# Shaping an antibody Fv against TusB

The target is the sulfurtransferase complex subunit TusB, from Pseudomonadota: MTLHLLSRMIETREVAALLNATLRPGDTCLFIQSGVYLAVNNRFGELFSSPVSETVNFRALADHVSARGLSDLLAPKIHTIDYTEFVTLSAENDKCITW

The starting Fv, with VH and VL each numbered sequentially: VH: QVQLVQSGAEVKKPGSSVKVSCKASGGSISESFISWVRQAPGQGLEWMGWIFRLIDQTNYAQKFQGRVIITADESSNTAYMELNSLKSEDTAVYYCAKNPEYYMGSPSSSGDERSDIWGQGTMVTVSS VL: DIVLTQTPLSLPVSLGDQASISCRSSQSLVNSRGNTFLHWYLQKPGQSPKLLIYKVSNRASGVPDRFSGSGSGTDFTLKISRVEAEDLGVYFCSQDLQNPESTFGAGTKLELK

The predicted pose of the binder on its target:
């Protein structure tokens, strides 16, 4: 399984399409840094509308969400994690891709 | 291809500090764990700590807590390890390394194979 | 604290020999999801360490298939089926069960008789 780190805004259709084509069932998308803005309700729904996204785990790094004042704005599917959980997640996945 | 290049050898007196640099080329220093490991002459490997800039975290081995400071500068693509209050026991080769348990790729990467990247090492000699 | 004990500390061989190096952990290296965080490194004379085997039995990129890793829980073995001159050096086992904090074994020196 793959961990997808979403560390910045996805501003082109090509990158969004590639991300969605790369996702596999059981993968995890983790929003960090300015990428947490993709986890807010309207943007999240626009970006992750493909059927495979229903089988993907969505996480956001709590400190990065809170630092940007986004805690109450996350899409319902997003669960926050701390850095300890991130380290575990990174070590347990077969590979990690940074977007 | 990612490379890590470290600063040159240093000779230090007890009680002083050393700051070793680790410059990355061919990849970002910020998008992986950068670990610091040392090796005293004729001895084994000793992990000192790591930094991962994307998650804003640094972690130190308990033995070095309070004496070591690990930082990274994204603009120069360089990590640093500073060891304070040097003792003769701190004489060692100091390595930076990209974490081997975590493969960081781009969307265009086709490989799923793991490979570590180590700096060449920096000899620090602490003597009167 | 997780202690790794390597045996032997020195392993004299002839080229073409089989070699076997043991690493024992003071506690299980298996996490709650069934992953085992035991790795092997080779440090050739005058060089930086290099990853050889990760998670017990997986060869790192570019590592020849004469290297194999095995074991479970607390007892692990690295085998070299036919030792070549480029295999000489010091072998370290390592663990990072409490990711990514690492500890290393003391090393096993593979050297010519």
């Amino acid at each position: 399984m793959t961990l997808h780190l979403l560390s910045r805004m996805i501003e082109t259709r090509e990158v969004a399409a590639l991300l969605n084509a790369t996702l596999r069932p059981g993968d995890t998308c983790l929003f960090i840094q300015s990428g947490v803005y993709l986890a807010v309700n309207n943007r999240f729904g626009e970006l992750f509308s493909s059927p495979v996204s229903e089988t993907v785990n969505f996480r956001a790094l709590a400190d990065h969400v809170s630092a940007r004042g986004l805690s109450d704005l996350l899409a319902p599917k997003i669960h926050t994690i701390d850095y300890t959980e991130f380290v575990t997640l990174s070590a347990e996945n077969d590979k990690c891709i940074t977007w | 291809q990612v490379q890590l290049v470290q600063s040159g050898a240093e000779v230090k007196k007890p009680g002083s500090s050393v700051k070793v640099s680790c410059k990355a080329s061919g990849g970002s220093i910020s998008e992986s764990f950068i670990s610091w490991v040392r090796q005293a002459p004729g001895q084994g490997l000793e992990w000192m700590g790591w930094i991962f800039r994307l998650i804003d975290q640094t972690n130190y081995a308990q033995k070095f807590q309070g004496r070591v400071i690990i930082t990274a500068d994204e603009s120069s693509n360089t990590a640093y390890m500073e060891l304070n209050s040097l003792k003769s026991e701190d004489t060692a080769v100091y390595y930076c390394a990209k974490n081997p348990e975590y493969y960081m790729g781009s969307p265009s990467s086709s490989g799923d194979e793991r490979s570590d990247i180590w700096g060449q090492g920096t000899m620090v000699t602490v003597s009167s | 604290d997780i202690v790794l004990t390597q045996t032997p500390l020195s392993l004299p061989v002839s080229l073409g020999d089989q070699a076997s190096i043991s690493c024992r952990s003071s506690q299980s290296l298996v996490n709650s999801r069934g992953n085992t965080f035991l790795h092997w490194y080779l440090q050739k004379p005058g060089q930086s360490p290099k990853l050889l085997i990760y998670k017990v039995s997986n060869r790192a990129s570019g590592v020849p298939d004469r290297f194999s890793g095995s074991g479970s829980g607390t007892d692990f073995t690295l085998k070299i089926s036919r030792v070549e001159a480029e295999d000489l050096g010091v072998y370290f086992c390592s663990q990072d069960l409490q990711n990514p904090e690492s500890t290393f074994g003391a090393g096993t020196k593979l050297e010519l008789k």

All structures here are computed, so every effect on binding is a prediction rather than a measurement.

## Contacts across the VH loops

The first variant combines VH p.Phe33Pro and p.Arg114Asn, and it is predicted to perform far worse against the target than the starting design. VH Phe33 originally rests against target Phe86 and Val87, while VH Arg114 hydrogen-bonds to the backbone of target Asn93 and Asp94. Both replacements have less reach, but the variant cannot be placed reliably on TusB, so the cause stays open.

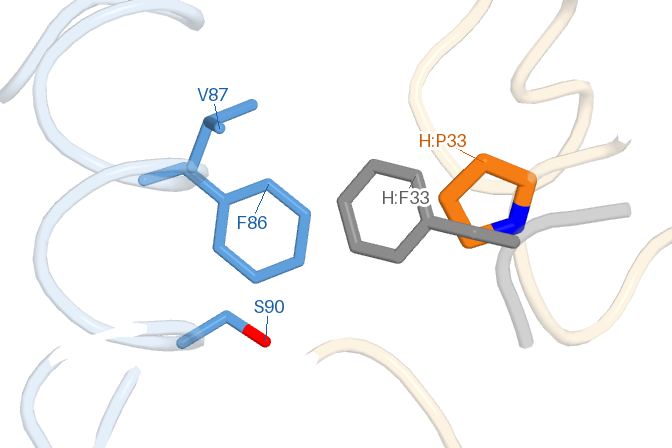
VH p.Phe33Pro beside target Phe86, Val87 and Ser90, with the old side chain gray, the new one orange and target residues blue. Throughout, dashed lines are the polar contacts of just the one model drawn; only those that persist from model to model count as bonds in the text.

VH p.Leu54Glu, p.Tyr103Arg and p.Pro107Ile together are expected to make the binder far inferior to the starting design. Before the edits, VH Leu54 meets target Ile32 and Gln33, VH Tyr103 lies against target Lys95, and VH Pro107 touches target Ile97 and Trp99. New charges beside an isoleucine and a lysine may be unwelcome, though no dependable model of the complex emerges to support that idea.

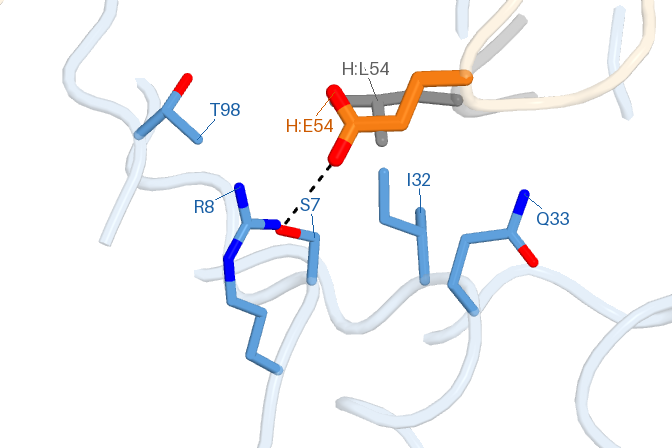
VH p.Leu54Glu near target Ser7, Arg8, Ile32 and Gln33.

## CDR-H3 and the target's C-terminal strand

For VH p.Tyr103Phe and p.Gly105Ala with VL p.Pro100Arg, the model predicts improved binding. Both VH positions keep their backbone hydrogen bonds to the target strand, at Cys96 and Thr98. Where VL Pro100 only grazes target Val87, the arginine settles against it and hydrogen-bonds to target Ser90. That longer, polar side chain is a plausible source of the gain, although no edit is tested alone. All three carry forward into the best design so far.

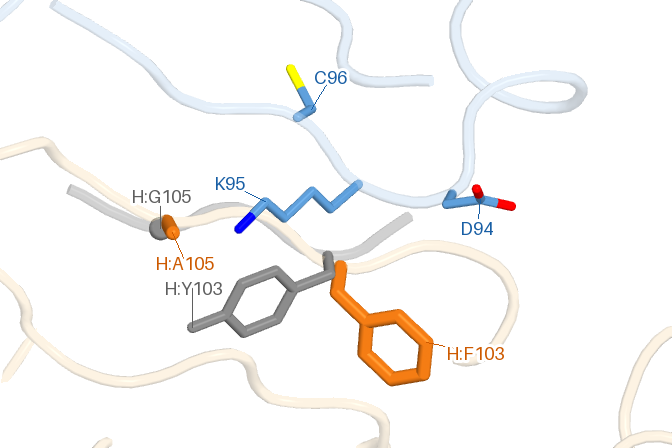
VH p.Gly105Ala and p.Tyr103Phe alongside target Asp94, Lys95 and Cys96.

If the binder acquires VH p.Met104Ala, the complex is expected to be about as stable as before. The methionine's contact with target Cys96 gives way to a backbone hydrogen bond, and VH Tyr102 and Phe103 each add a contact with the same cysteine. The loop seems to adjust to the missing bulk. The edit is not kept.

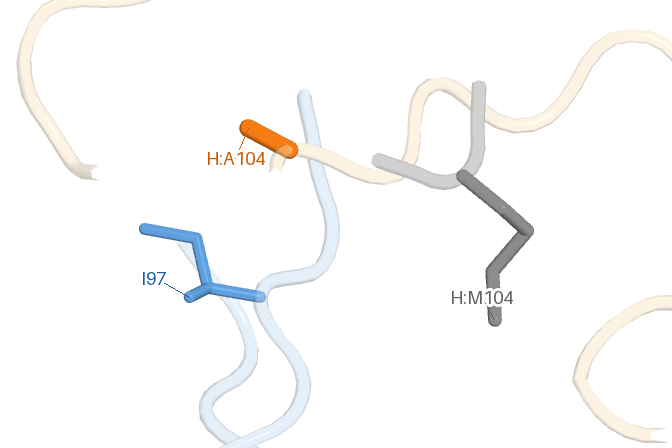
VH p.Met104Ala near target Ile97, with the previous binder overlaid on the new pose.

The form carrying VH p.Phe33Trp, p.Ile55Met and p.Tyr102Phe is predicted to perform on a par with the best design so far. VH Trp33 keeps target Phe86 but lets go of Val87, VH Met55 additionally reaches target Ile32, and VH Phe102 adds target Leu3 and Phe86. The broader hydrophobic contact brings no net benefit, perhaps because gains and losses cancel, and this set is left behind.

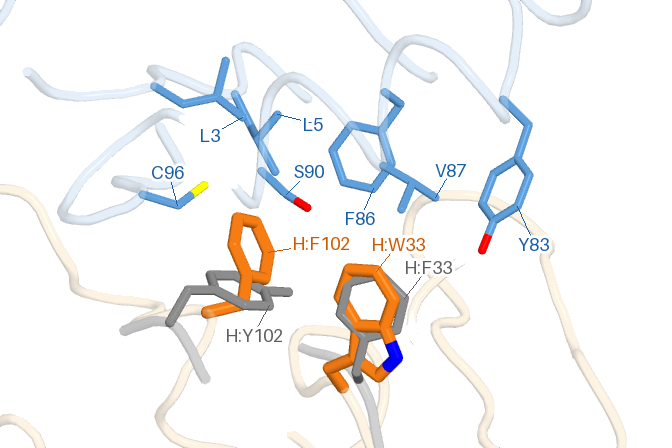
VH p.Tyr102Phe and p.Phe33Trp among target Leu3, Phe86, Val87, Ser90 and Cys96.

In predicted binding, VH p.Ser106Thr with p.Pro107Ile leaves the binder level with the best design so far. Threonine, like serine, only skims target Ile97 and Thr98. VH Ile107 retains target Trp99, reaches Leu18 and forms a backbone hydrogen bond with Thr98, plausibly through the amide hydrogen that proline lacks. These additions do not translate into an advantage, and neither edit is kept.

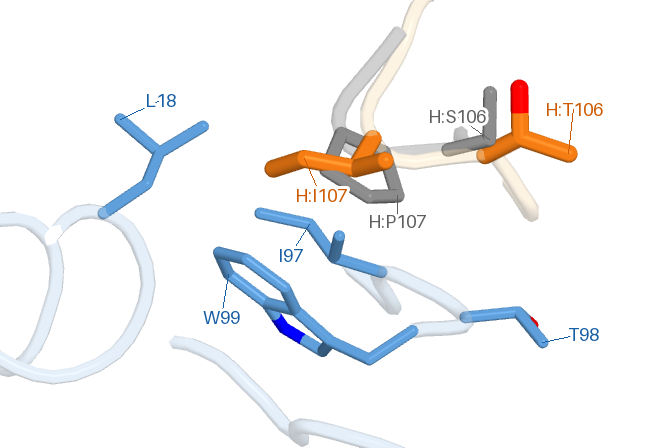
VH p.Pro107Ile and p.Ser106Thr beside target Leu18, Ile97, Thr98 and Trp99.

## CDR-H1, CDR-H2 and their neighbors

For VH p.Glu31Arg and p.Leu54Arg with VL p.Arg33His, the model predicts severely impaired binding. VH Arg31 largely withdraws from target Thr98, and VH Arg54 trades the hydrophobic contact with target Ile32 for a hydrogen bond to Ser7. VL His33 still touches target Glu92, but a hydrogen bond replaces the salt bridge. The binder also shifts, and VH Asp56 loses its bond to target His64. Any of these changes could contribute, and the edits are dropped.

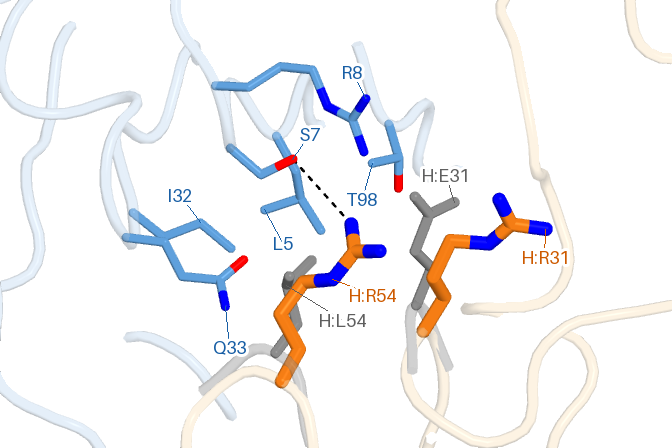
VH p.Leu54Arg and p.Glu31Arg near target Ser7, Ile32, Gln33 and Thr98.

With VH p.Phe33Leu alone, the complex is expected to be less stable. Phenylalanine spans target Phe86 and Val87, whereas leucine finds no lasting partner, and contacts rearrange in other loops too. Hydrophobicity alone is apparently not enough: this spot on the target helix seems to need the reach and flat face of a ring. VH Phe33 stays.

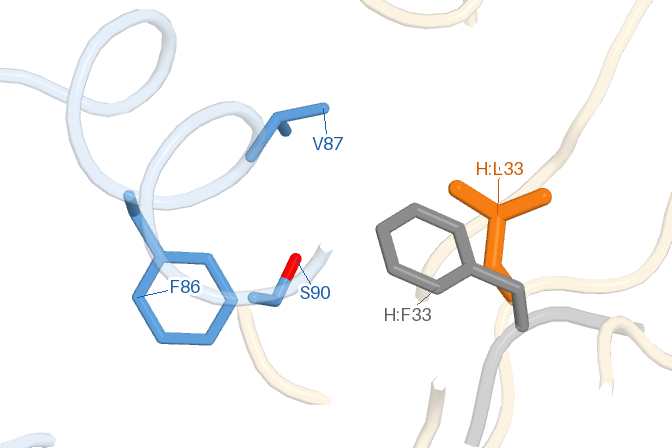
VH p.Phe33Leu facing target Phe86, Val87 and Ser90.

The VH p.Tyr102Thr form is predicted to perform about as well as the best design so far. The tyrosine lies against target Ser90 and Cys96, while the smaller threonine gives up that packing and makes a backbone hydrogen bond with Cys96. Backbone pairing may compensate for the lost ring. The edit does not carry forward.

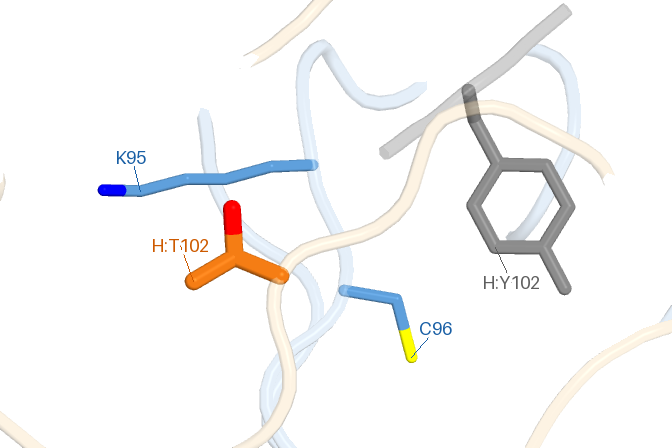
VH p.Tyr102Thr beside target Lys95 and Cys96, with the previous binder overlaid on the new pose.

VH p.Phe33Tyr and p.Ile55Ser are expected to make the binder inferior to the best design so far. VH Tyr33 hydrogen-bonds to target Ser90 in place of the contacts with Phe86 and Val87. VH Ser55 still meets target Phe86 but no longer reaches Leu61. Both edits surrender hydrophobic contact, so this variant cannot say which matters more, and neither is kept.

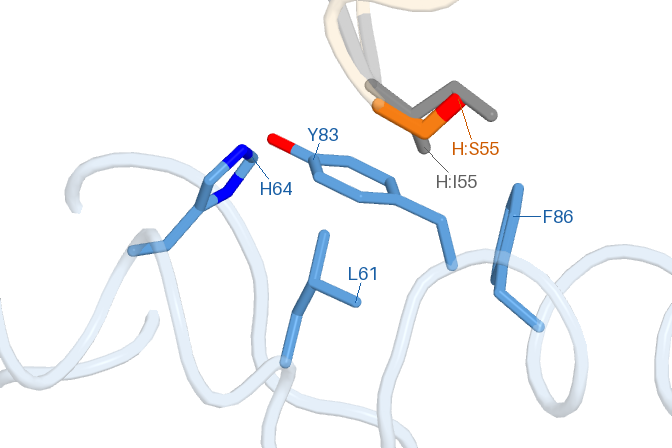
VH p.Ile55Ser among target Leu61, His64, Tyr83 and Phe86.

For VH p.Phe33Tyr paired with p.Ala105Val, the model predicts essentially unaltered binding. VH Tyr33 again bonds to target Ser90. VH Val105 keeps the backbone bond to target Cys96, loses the one to Thr98 and leans against Ile97. Tyrosine is tolerated here, which suggests that VH Ser55 is the liability in the previous variant, unless the valine is masking a cost. The best design so far is unchanged.

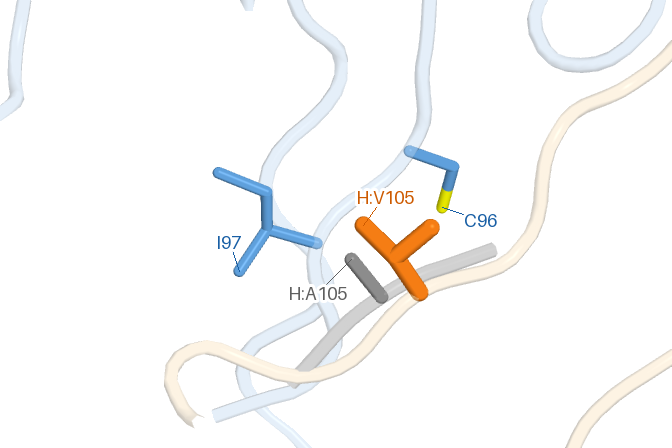
VH p.Ala105Val next to target Cys96 and Ile97.

Should the binder take on VH p.Asp56Gln, the modeled complex remains about as stable as before. Aspartate hydrogen-bonds to target His64, while glutamine only brushes His64 and Gln33. That bond therefore appears to contribute little, as is common for polar contacts that water can replace. The aspartate stays.

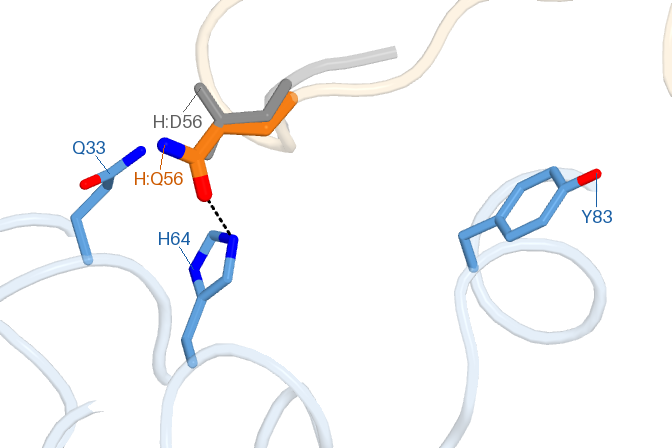
VH p.Asp56Gln near target Gln33, His64 and Tyr83.

## CDR-H3 and the VL side of the interface

The form with VH p.Phe52Asn and p.Ser106Pro is predicted to outperform the best design so far. VH Asn52 gives up most of the contact with target Phe86, but VH Pro106 engages target Leu18, where serine only skims the strand. Elsewhere, VH Ala105 gains target Trp99, VL Arg33 adds a salt bridge to target Glu85, and VL Asn35 meets target Glu92. The hydrogen bonds from VH Asp56 to target His64 and from VL Lys55 to target Ala91 disappear. Proline may stiffen CDR-H3 in a useful shape, though the two edits cannot be separated. Both carry forward.

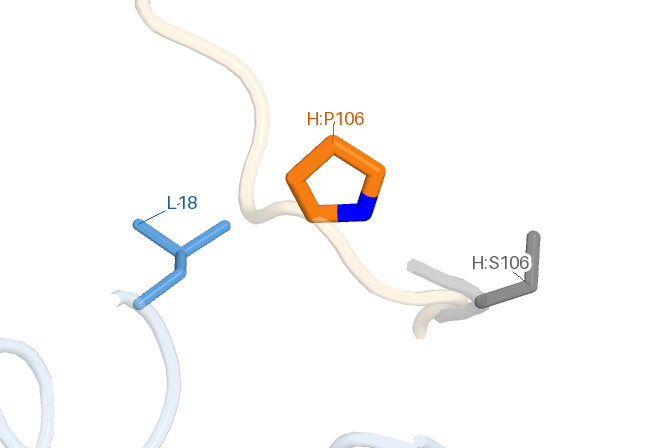
VH p.Ser106Pro beside target Leu18, with the previous binder overlaid on the new pose.

In predicted binding, VH p.Phe103Trp and p.Pro106Val with VL p.Lys55Asn put the binder behind the best design so far. VH Trp103 moves from target Lys95 onto Leu5, Cys96 and Thr98, losing its backbone bond to Thr98, while VH Val106 keeps target Leu18. The short, neutral VL Asn55 loses the lysine's salt bridge with target Asp94 and its bond to the Glu92 backbone. The polar losses may outweigh the added packing, and all three edits are discarded.

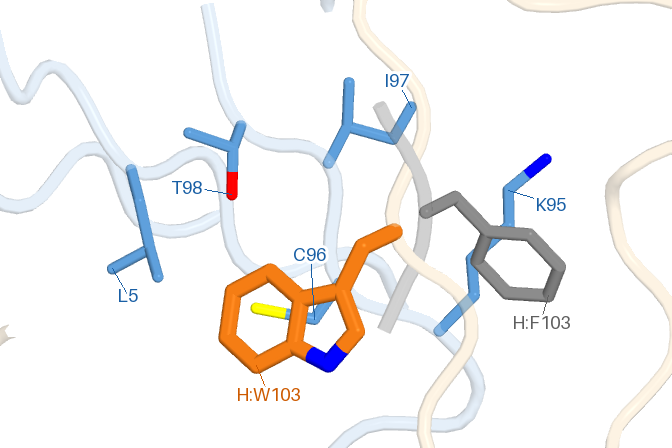
VH p.Phe103Trp among target Leu5, Lys95, Cys96 and Thr98.

For VH p.Tyr102Phe on its own, the model predicts greatly improved binding. The ring keeps target Leu5 and Cys96 and now also meets Ser90. VL Arg100 stops pressing against that serine, and VL Lys55 regains its bond to the backbone of target Ala91. Removing the hydroxyl may let the ring sit more comfortably in a largely nonpolar site. In the earlier background, threonine here is neutral, as is phenylalanine accompanied by two other edits, so the benefit probably depends on the surrounding residues. The edit joins the best design so far.

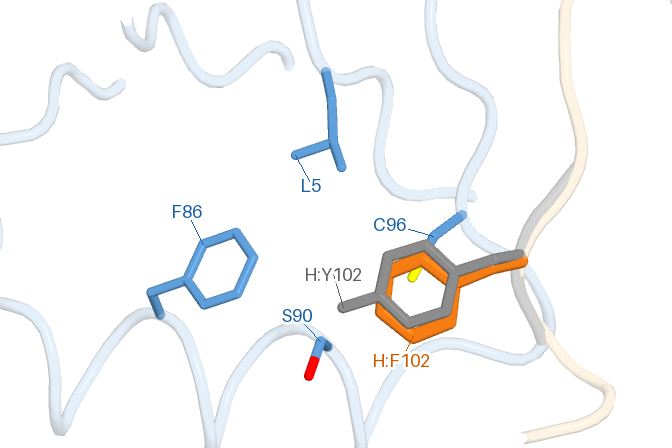
VH p.Tyr102Phe among target Leu5, Phe86, Ser90 and Cys96.

If the binder acquires VL p.Lys55Arg and p.Asn99Arg, the complex is expected to be far less stable. Locally, both look helpful: VL Arg55 keeps the bonds to the backbone of target Ala91 and Glu92 and adds a salt bridge to Asp94, while VL Arg99 closes in on target Val87. However, VH Phe102 loses target Leu5, and VH Arg114 and VL Arg100 lose their bonds to the target backbone at Asp94 and Ser90, respectively. Extra bulk and positive charge may be displacing well-placed neighbors. Neither edit is kept.

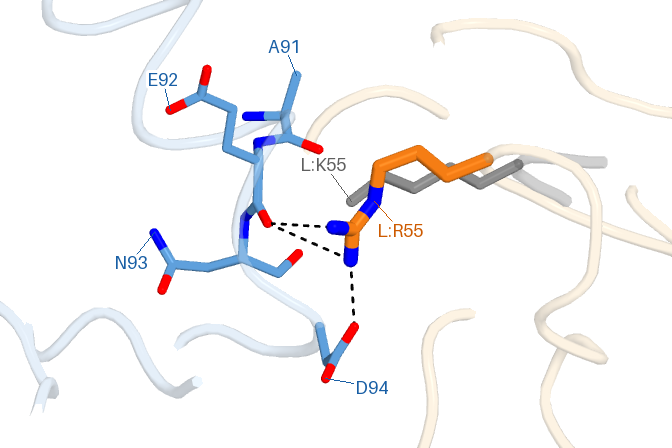
VL p.Lys55Arg beside target Ala91, Glu92, Asn93 and Asp94.

## The whole interface

The best design overall carries VH p.Phe52Asn, p.Tyr102Phe, p.Tyr103Phe, p.Gly105Ala and p.Ser106Pro, plus VL p.Pro100Arg. It is predicted to bind far better than the starting design, and its interface is modeled with confidence.

Its sequence: VH: QVQLVQSGAEVKKPGSSVKVSCKASGGSISESFISWVRQAPGQGLEWMGWINRLIDQTNYAQKFQGRVIITADESSNTAYMELNSLKSEDTAVYYCAKNPEFFMAPPSSSGDERSDIWGQGTMVTVSS VL: DIVLTQTPLSLPVSLGDQASISCRSSQSLVNSRGNTFLHWYLQKPGQSPKLLIYKVSNRASGVPDRFSGSGSGTDFTLKISRVEAEDLGVYFCSQDLQNRESTFGAGTKLELK

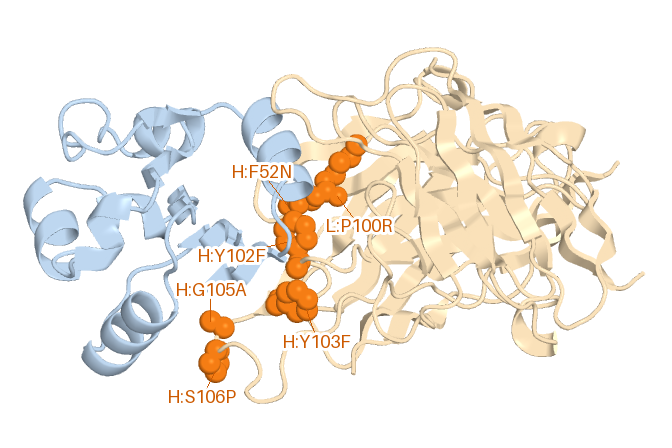
The final complex, with the target pale blue, the binder pale orange and side chains that differ from the start as orange spheres.

Against TusB, the predictions favor a CDR-H3 whose backbone pairs with target Cys96 and Thr98, here through VH Glu101, Phe103 and Ala105. The clearest side-chain preference in this setting is phenylalanine at VH 102, against target Leu5, Ser90 and Cys96. Alanine at VH 105 and proline at VH 106 belong to favorable combinations, while VH 104 tolerates trimming.

The target's hydrophobic surface appears to want an aromatic ring at VH 33, near target Phe86 and Val87, and nonpolar side chains at VH 54 and 55 for target Ile32 and Leu61. Polar contacts complete the site: VL Arg33 pairs with target Glu85 and Glu92, VL Arg100 bonds to target Ser90, and VL Lys55 and VH Arg114 reach the target backbone.

The predictions argue against removing the ring at VH 33. Less directly, since the evidence comes from combined edits, they also discourage a charge at VH 54, serine at VH 55, asparagine at VL 55, and crowding arginines into VL 55 and 99 together.